Side-chain replacements in a minibinder against a Paracoccaceae DUF1311 domain-containing protein

Target sequence: MRFSLAICLAVLPALPLQAASCGVDLAAVEARIAELEGRYSLILSDIGCDLPQLDAHQLMCTAAETPGDDLWRMGRLDDLAWVYAVENATGQEVDLINPPRDEAFIAARDACTDAACLCSVLTEHTNASLGGTSPYPQ

Starting minibinder, 70 residues: QQYYTEAERKEAILNYLLNEYRKENGDPDDLDYEAVFAFIKRVLDEKGELPYVTIEEEDIEDFLREEGIL

Folding the sequences together gives this model.
Amino acid sequence: MRFSLAICLAVLPALPLQAASCGVDLAAVEARIAELEGRYSLILSDIGCDLPQLDAHQLMCTAAETPGDDLWRMGRLDDLAWVYAVENATGQEVDLINPPRDEAFIAARDACTDAACLCSVLTEHTNASLGGTSPYPQ
Amino acid sequence: QQYYTEAERKEAILNYLLNEYRKENGDPDDLDYEAVFAFIKRVLDEKGELPYVTIEEEDIEDFLREEGIL
């Protein structure tokens, strides 16, 4: 009799409820990344995945290793978007090896303890950086 | 591209700098070890402290050896 209940549990983990963390149009995100990487490919995340200590960093690093998860790609797009916005605002080329950072955004991102928070913070910052060329709804 | 670890970040930066050297020098068929090392070292010294990565002279030497630049 208990074998029937185990069968139900085995089905639940396969449900599409485990879709990408934010549910964005990932193809549009990746298309925007590709456009910006033509100039900014060296721009690196400040998040290291050797031994991530913060919940936010652990979530991002887990997403980076999960095919189909959108969080890491959204983080990648935001890194590119910010330096693009800085170049547009200043008219000066950024340092690709040691690029300008938005410390207020980093603090907000790093305060997140779940994926929903990261989704919101990344979407808002990328929308502010790219304006009408952002792939996210506004 | 996945730049998750310090080792991956080192390789990305060093490879970028090698390519910058090639661009500035007309994409030469042969690379002079001392000239390439001096270029990379100079640029990194000008950058100062980098986020989430420390690149020592040994890292440059190891990278150039792995690239076959002797």

The site on this DUF1311 protein takes in a loop from Ser41 to Asp50, a second loop from Asp95 to Arg101, and nearby helical residues such as Ala64, Trp72 and Asp79. It mixes hydrophobic side chains with charged groups and exposed backbone. The binder faces it with its N-terminal loop, its first two helices and the loop after helix 2.

Nothing here has been measured: the structures and all effects on binding are computed predictions. Each mutant is made from the running best, initially the starting design, and every replacement is in the binder.

1. Glu6→Asn + Ile13→Trp. In helix 1, the Glu6 backbone hydrogen-bonds to target Asp50, and Ile13 rests against target Leu44 and Ile97. The mutant is predicted to lose affinity. Asn6 adds a hydrogen bond to Asp50, but Trp13 loses Leu44, and the binder shifts, breaking the salt bridge from its Lys47 to target Asp95. The indole may be too bulky for the original fit.

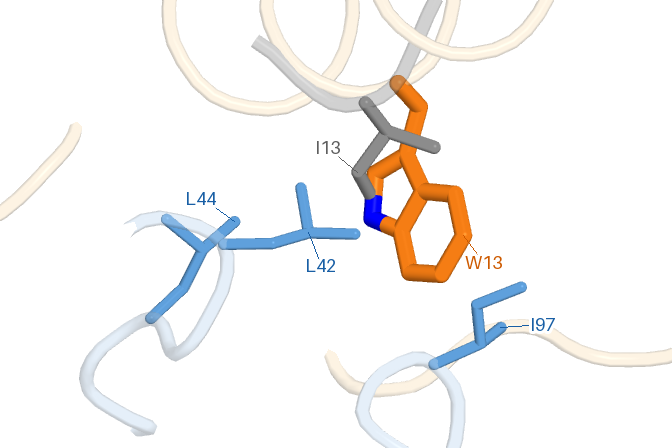
Ile13→Trp beside target Leu42, Leu44 and Ile97, with the old side chain gray, the new one orange and target residues blue. Each close-up shows one of several predicted models, with close polar atoms joined by dashes; only those that persist from model to model count as bonds in the text.

2. Tyr3→Met + Thr5→Glu. In the N-terminal loop, Tyr3 lies against target Leu44 and Thr5 against target Asp50. In the computational screen, the pair weakens binding. No reliable pose emerges, so the new contacts are unknown, though a glutamate beside Asp50 could be repelled.

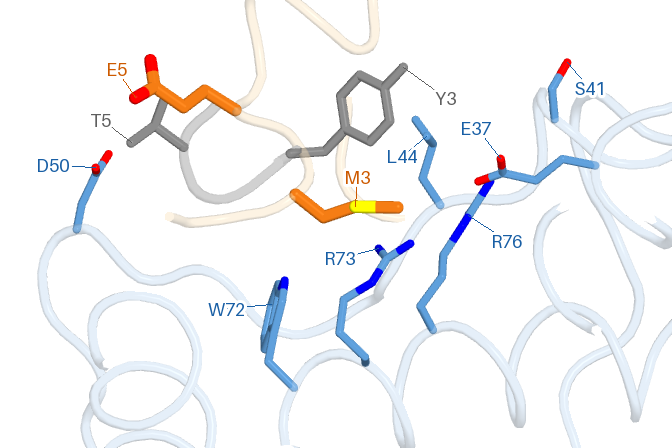
Tyr3→Met + Thr5→Glu, with target residues including Leu44, Asp50 and Trp72.

3. Tyr4→Trp + Glu6→Tyr + Ile13→Phe. Loop residue Tyr4 pairs backbone to backbone with target Cys49 and touches target Trp72. Glu6 and Ile13 meet target Asp50, Leu44 and Ile97 as before. In silico, affinity falls far below the running best. The binder cannot be placed with confidence, and three larger side chains may simply overcrowd the interface.

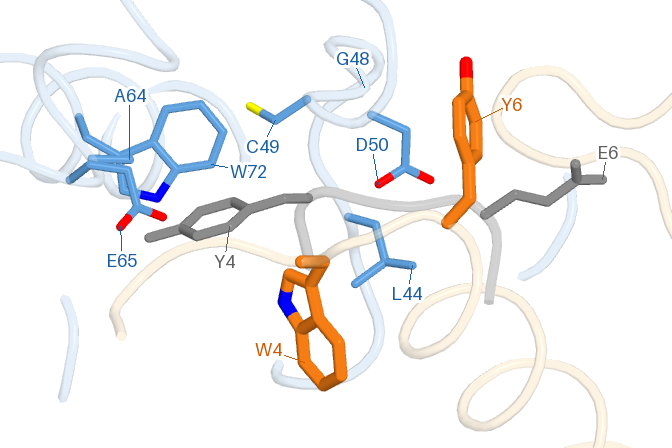
Tyr4→Trp + Glu6→Tyr near target Cys49, Asp50 and Trp72.

4. Val43→Met + Pro51→Asp. Val43 in helix 2 grazes target Ile97, and Pro51 in the following loop grazes target Asn98. The computed verdict is a probably neutral change, so the starting design stays. Met43 finds no stable partner, while Asp51 makes a backbone hydrogen bond to Asn98 and a salt bridge to target Arg101. These may only repay the cost of shedding water and losing proline's rigidity.

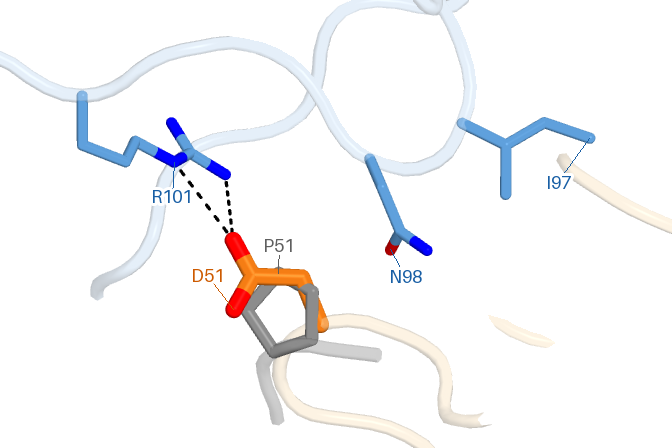
Pro51→Asp with target Ile97, Asn98 and Arg101.

5. Gln2→Leu + Tyr52→Asn. Both sit in loops, Gln2 hydrogen-bonding to the backbone of target Ala64 and Tyr52 just reaching target Asp46. This mutant is expected to gain affinity, and it becomes the running best. Leu2 only brushes target Trp72, while Asn52 hydrogen-bonds to the Asp46 backbone. That bond may help, but the two replacements cannot be credited separately.

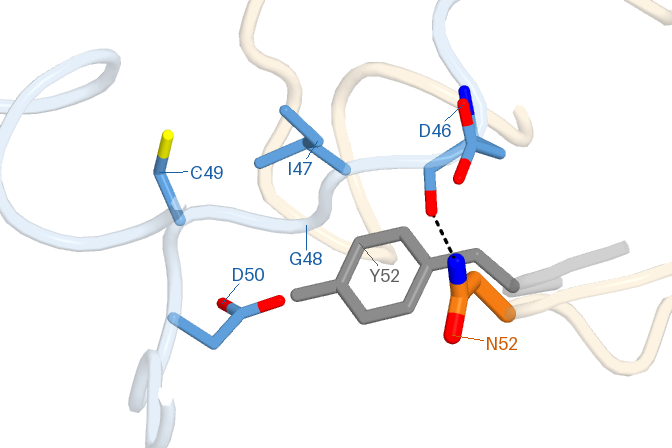
Tyr52→Asn beside the target stretch from Asp46 to Asp50.

6. Tyr16→His + Lys47→Glu. Tyr16 in helix 1 nestles among target Ser41, Leu42, Leu96 and Ile97. Lys47 in helix 2 touches Ile97 and forms a salt bridge with target Asp95. The screen predicts weaker binding. His16 retains only Leu42 and Ile97, and Glu47 puts a negative charge near Asp95. Reduced packing and repulsion probably both contribute.

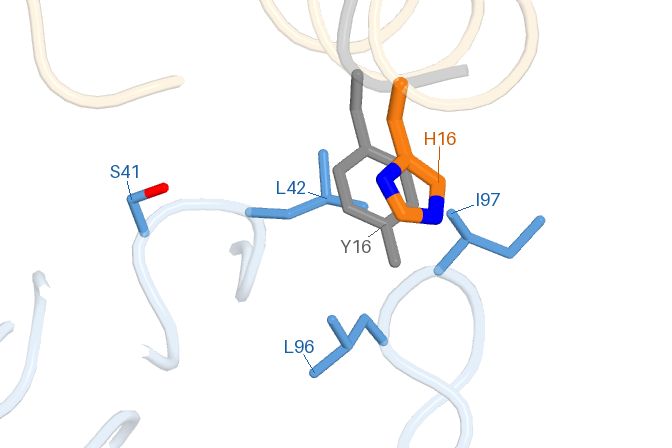
Tyr16→His among target Ser41, Leu42, Leu96 and Ile97.

7. Ile13→Gln + Pro51→Gln. Ile13 contacts target Leu44 and Ile97, whereas Pro51 only skims target Asn98 and Arg101. Modelled affinity drops sharply relative to the running best. There is no trustworthy pose to inspect, but a polar amide seems a poor match for the hydrophobic surface under position 13.

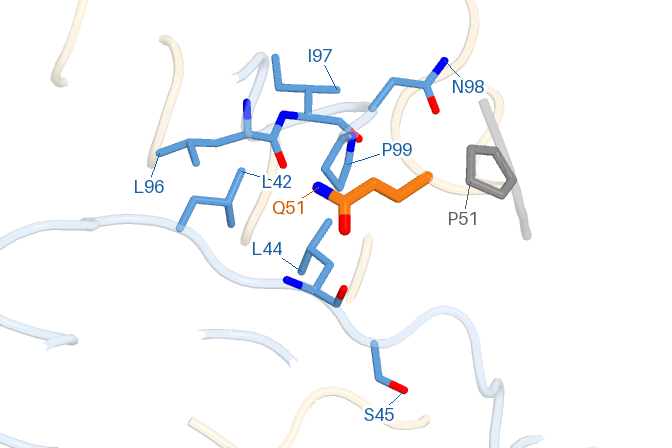
Pro51→Gln laid onto the earlier design's pose, with target residues including Ile97, Asn98 and Pro99.

8. Thr5→Ile + Glu49→Arg. Thr5 sits against target Asp50, and Glu49, in the loop after helix 2, has marginal contact with target Asn98. The prediction marks this as probably a much worse binder. Ile5 largely loses Asp50, and Arg49 remains marginal. Threonine may suit an acidic neighbor better, but such small contact changes do not explain so large a drop.

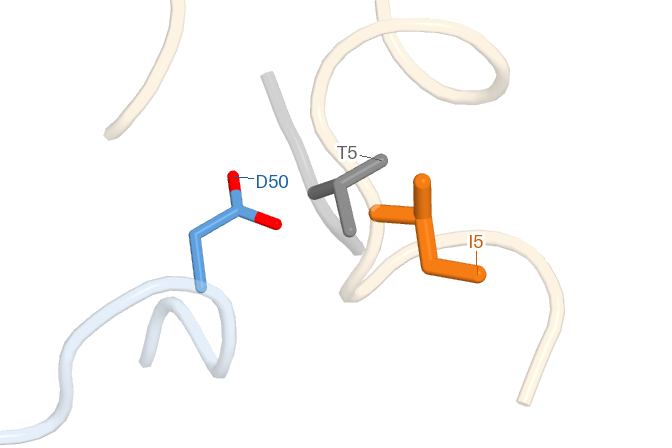
Thr5→Ile next to target Asp50.

9. Leu2→Gly + Asn15→Glu + Asn52→Tyr. Leu2 brushes target Trp72, Asn15 in helix 1 has no lasting target contact, and Asn52 bonds to the backbone of target Asp46. The mutant is predicted to bind less tightly. Gly2 and Glu15 make no stable contact, Tyr52 leans on target Asp46 and Arg101, and binder Ile13 comes off target Leu44. The lost packing and hydrogen bond may outweigh what the ring adds.

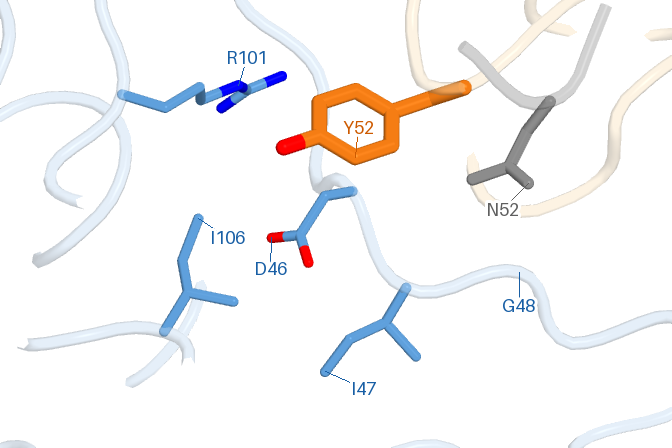
Asn52→Tyr with target residues including Asp46 and Arg101.

10. Tyr3→Met + Arg9→Ser. In the running best, Tyr3 lies against target Ile47, Cys49 and Met60, and Arg9 in helix 1 hydrogen-bonds to the backbone of target Ser45 and Ile47. The screen predicts much weaker binding. Met3 keeps only Cys49, and Ser9 scarcely reaches target Leu44. Serine is probably too short to replace arginine's bonds, and the loss of packing at position 3 may add to the cost.

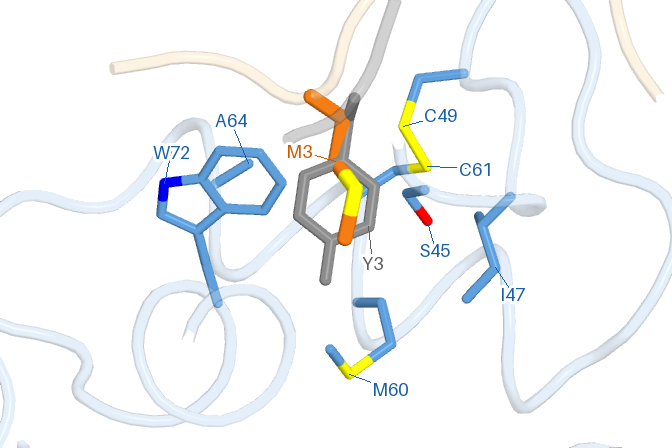
Tyr3→Met near target Ile47, Cys49 and Met60.

11. Glu6→Asp + Asn15→Glu. Glu6 meets target Asp50 through its backbone, and Asn15 has no regular partner on the target. In silico, affinity declines steeply from the running best. Asp6 keeps the backbone bond, but its carboxylate sits close to Asp50, and binder Ile13 again loses target Leu44. Shortening an acidic side chain looks conservative, yet here it may introduce repulsion.

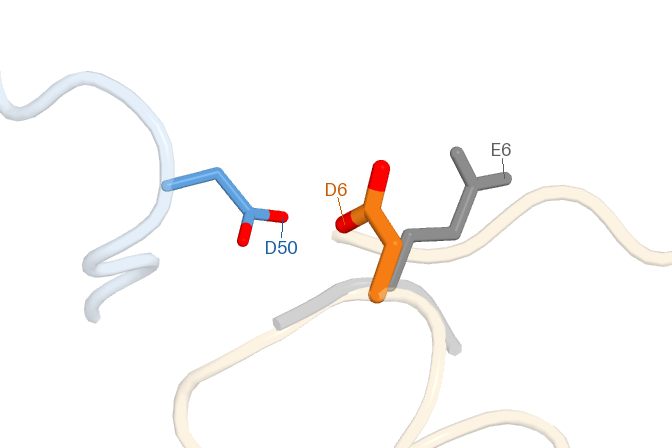
Glu6→Asp next to target Asp50.

12. Leu2→Pro + Tyr4→Asp + Glu6→Asn. Leu2 grazes target Trp72, Tyr4 touches target Leu44 and pairs with the backbone of target Cys49, and Glu6 bonds to target Asp50. The computed verdict is probably a far poorer binder. Pro2 settles against Trp72, but both backbone hydrogen bonds disappear, and binder Lys47 loses its packing against target Asp95. The N-terminal segment seems to have lost its grip on the target loop.

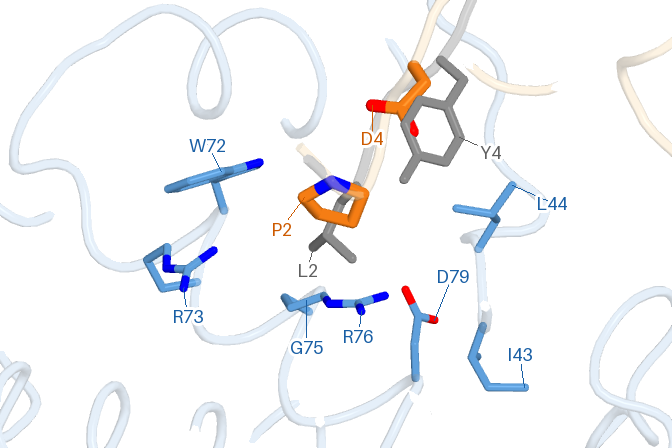
Tyr4→Asp + Leu2→Pro near target Leu44, Trp72 and Arg76.

13. Arg9→Tyr + Leu17→Ala + Lys47→Leu. Arg9 holds the target backbone at Ser45 and Ile47. Leu17 in helix 1 and Lys47 both touch target Ile97, and Lys47 also pairs with target Asp95. The mutant is expected to lose a great deal of affinity. Its pose is uncertain, plausibly because the replacements weaken its attachment to both target loops at once.

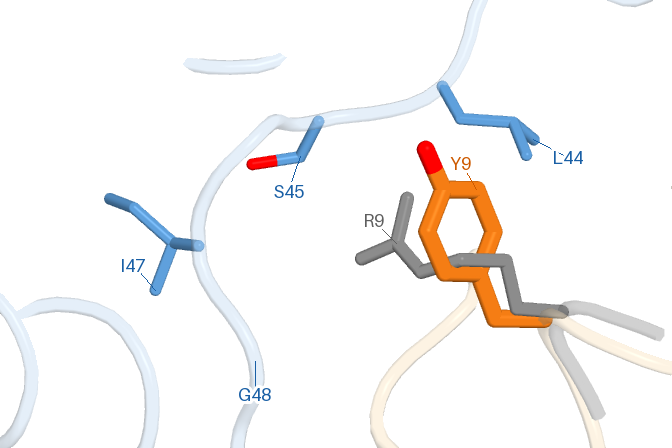
Arg9→Tyr with target Leu44, Ser45, Ile47 and Gly48.

14. Glu8→Gly + Lys47→His + Asn52→Tyr. Glu8 in helix 1 has no stable target contact, Lys47 engages target Asp95 and Ile97, and Asn52 bonds to the backbone of target Asp46. The screen predicts much stronger binding, and all three replacements enter the running best. Gly8 stays out of contact, while His47 hydrogen-bonds to Asp95 and keeps Ile97. Tyr52 spreads over target Leu44, Ser45, Asp46 and Arg101, hydrogen-bonding to the arginine. Elsewhere, binder Gln1 reaches target Ala64, and binder Tyr3 meets target Arg76 and bonds to target Asp79. Since Tyr52 also appears in the starting design and mutant 9, the gain probably reflects how the whole combination seats the binder.

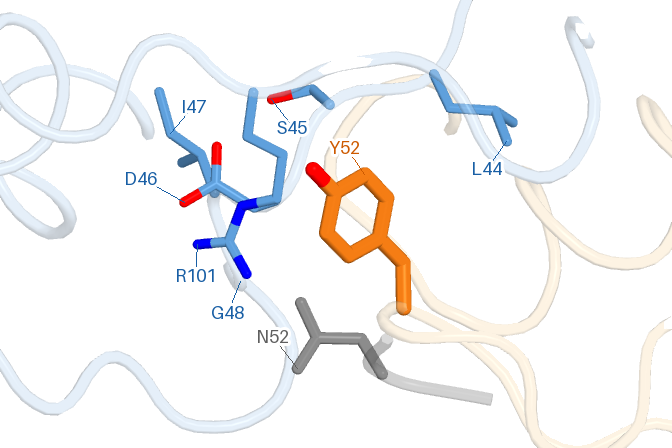
Asn52→Tyr near target Leu44, Ser45, Asp46 and Arg101.

15. Ile13→Thr + Asn15→Lys + His47→Lys. Ile13 now rests on target Leu42 and Leu44, Asn15 remains free of the target, and His47 contacts target Asp95 and Ile97. Modelled affinity falls far below the running best. Thr13 hardly reaches the leucines, Lys15 finds no partner, and Lys47 restores the salt bridge without the Ile97 contact. Binder Tyr3 also loses target Ser45 and Asp79, and binder Tyr4 loses target Ile47. The ion pair apparently cannot make up for looser packing.

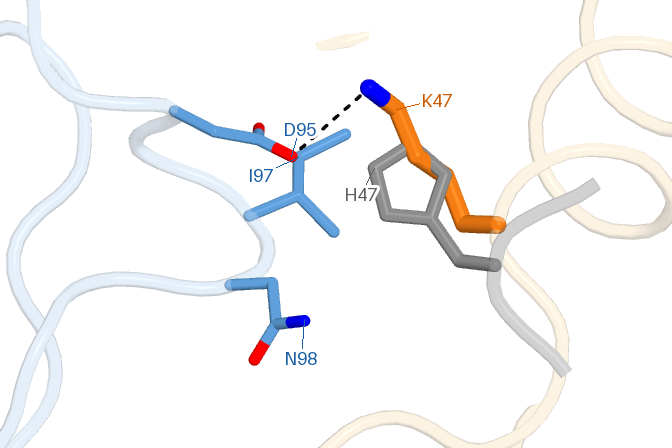
His47→Lys with target Asp95, Ile97 and Asn98.

16. Ile13→Val + Tyr16→Glu. Ile13 covers target Leu42 and Leu44, and Tyr16 spans target Ser41, Leu42, Leu96 and Ile97. The prediction is probably a much worse binder. No dependable pose results. Both replacements remove nonpolar surface, and a carboxylate would likely be costly to bury in this patch.

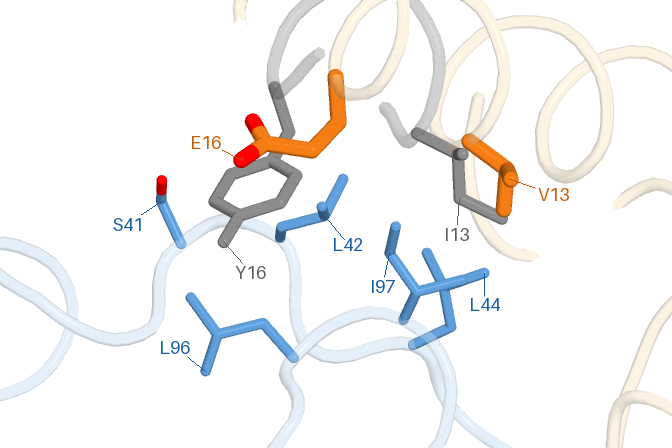
Tyr16→Glu + Ile13→Val near target Leu42, Leu44, Leu96 and Ile97.

17. Arg9→Met + Ala12→Tyr + His47→Arg. Arg9 lies along target Leu44 and bonds to the target backbone at Ser45 and Ile47. Ala12 in helix 1 skims target Leu42, and His47 meets target Asp95 and Ile97. The mutant is predicted to suffer a large loss of affinity. Its placement is unresolved, but methionine cannot supply arginine's side-chain hydrogen bonds, and the other two replacements may crowd the interface.

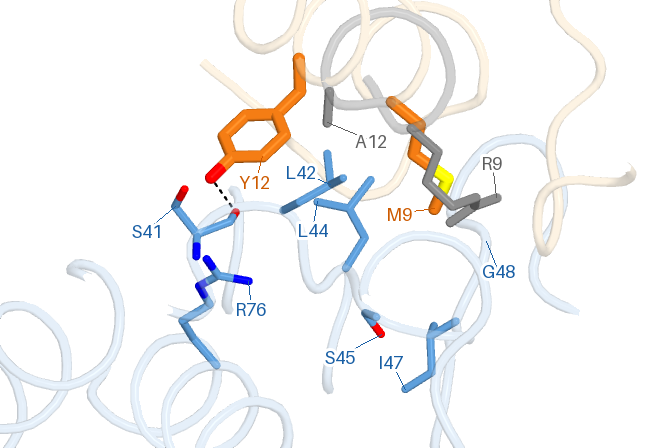
Arg9→Met + Ala12→Tyr near target Leu42, Leu44, Ser45 and Ile47.

18. Ala12→Glu + His47→Leu. Ala12 lightly contacts target Leu42, while His47 bonds to target Asp95 and touches target Ile97. In the computational screen, binding weakens greatly. Without a reliable pose, the explanation is tentative: leucine cannot hydrogen-bond to Asp95 through its side chain, and Glu12 would bring charge toward a hydrophobic surface.

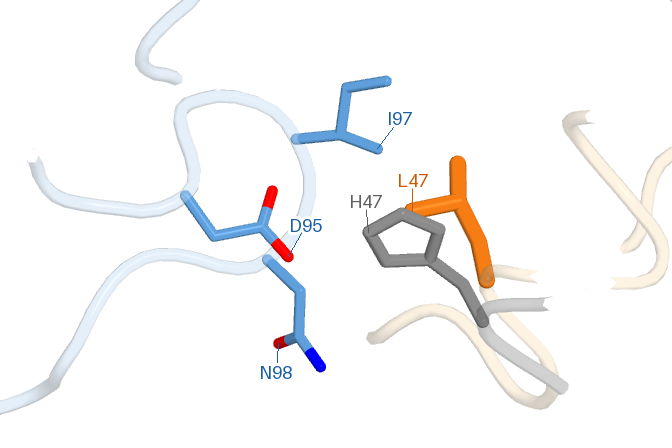
His47→Leu with target Asp95, Ile97 and Asn98.

19. Tyr3→Glu + Ile13→Asn. Tyr3 fits against target Ile43, Leu44, Ser45 and Arg76 and bonds to target Asp79, while Ile13 covers target Leu42 and Leu44. In silico, affinity ends up far below the running best. The model settles on no clear pose. Both replacements probably give up hydrophobic packing, and Glu3 could also repel Asp79.

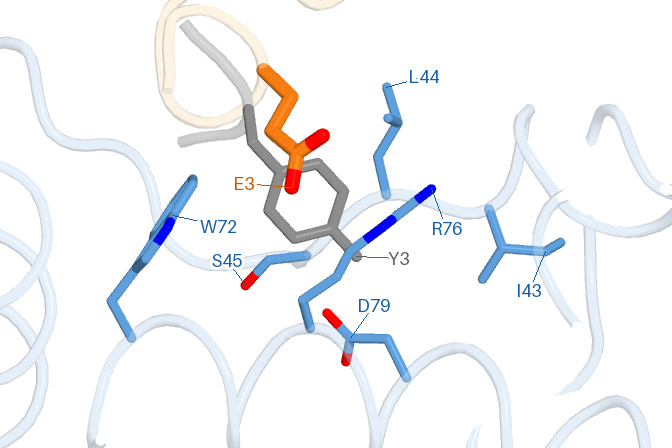
Tyr3→Glu near target Ile43, Leu44, Arg76 and Asp79.

The best design overall is mutant 14: QLYYTEAGRKEAILNYLLNEYRKENGDPDDLDYEAVFAFIKRVLDEHGELPYVTIEEEDIEDFLREEGIL

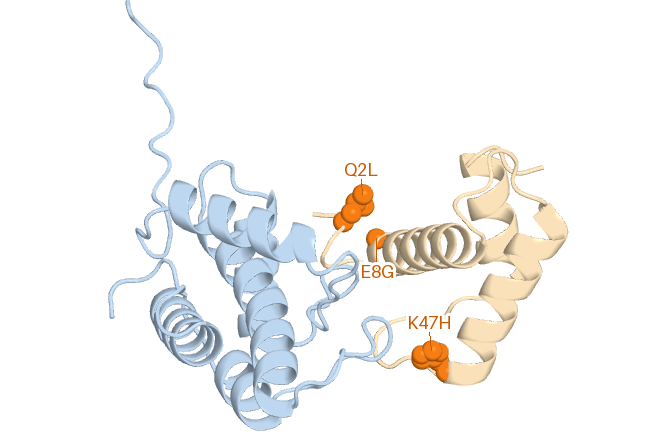
The whole final complex, with the target pale blue, the binder pale orange and side chains that differ from the start as orange spheres.

This design carries Gln2→Leu + Glu8→Gly + Lys47→His, with position 52 back at its original tyrosine. Its interface is modelled confidently, and its predicted binding is far stronger than that of the starting design. Every mutant combines replacements, so preferences at single positions remain inferences.

The predictions favor a binder that follows the target's Ser41 to Asp50 loop closely. Binder Tyr3 and Tyr4 provide aromatic packing, with Tyr3 also bonding to target Asp79. The binder backbone at positions 4 and 6 bonds to target Cys49 and Asp50, with a small polar Thr5 between them, and binder Arg9 supplies a long hydrogen-bond donor for the target backbone. Over the target's hydrophobic patch of Leu42, Leu44, Leu96 and Ile97, the preference is for a medium-sized aliphatic side chain, isoleucine, at binder position 13 and a tyrosine ring at 16. Binder His47 and Tyr52, favored together in the Gly8 background, each combine packing with a hydrogen bond, to target Asp95 and Arg101 respectively.

The predictions argue against new acidic side chains near target Asp50, Asp79 or Asp95, polar or bulky aromatic residues at binder position 13, and giving up Arg9 or the tyrosines at 3, 4 and 16. They also give little reason to trade close packing for an extra salt bridge.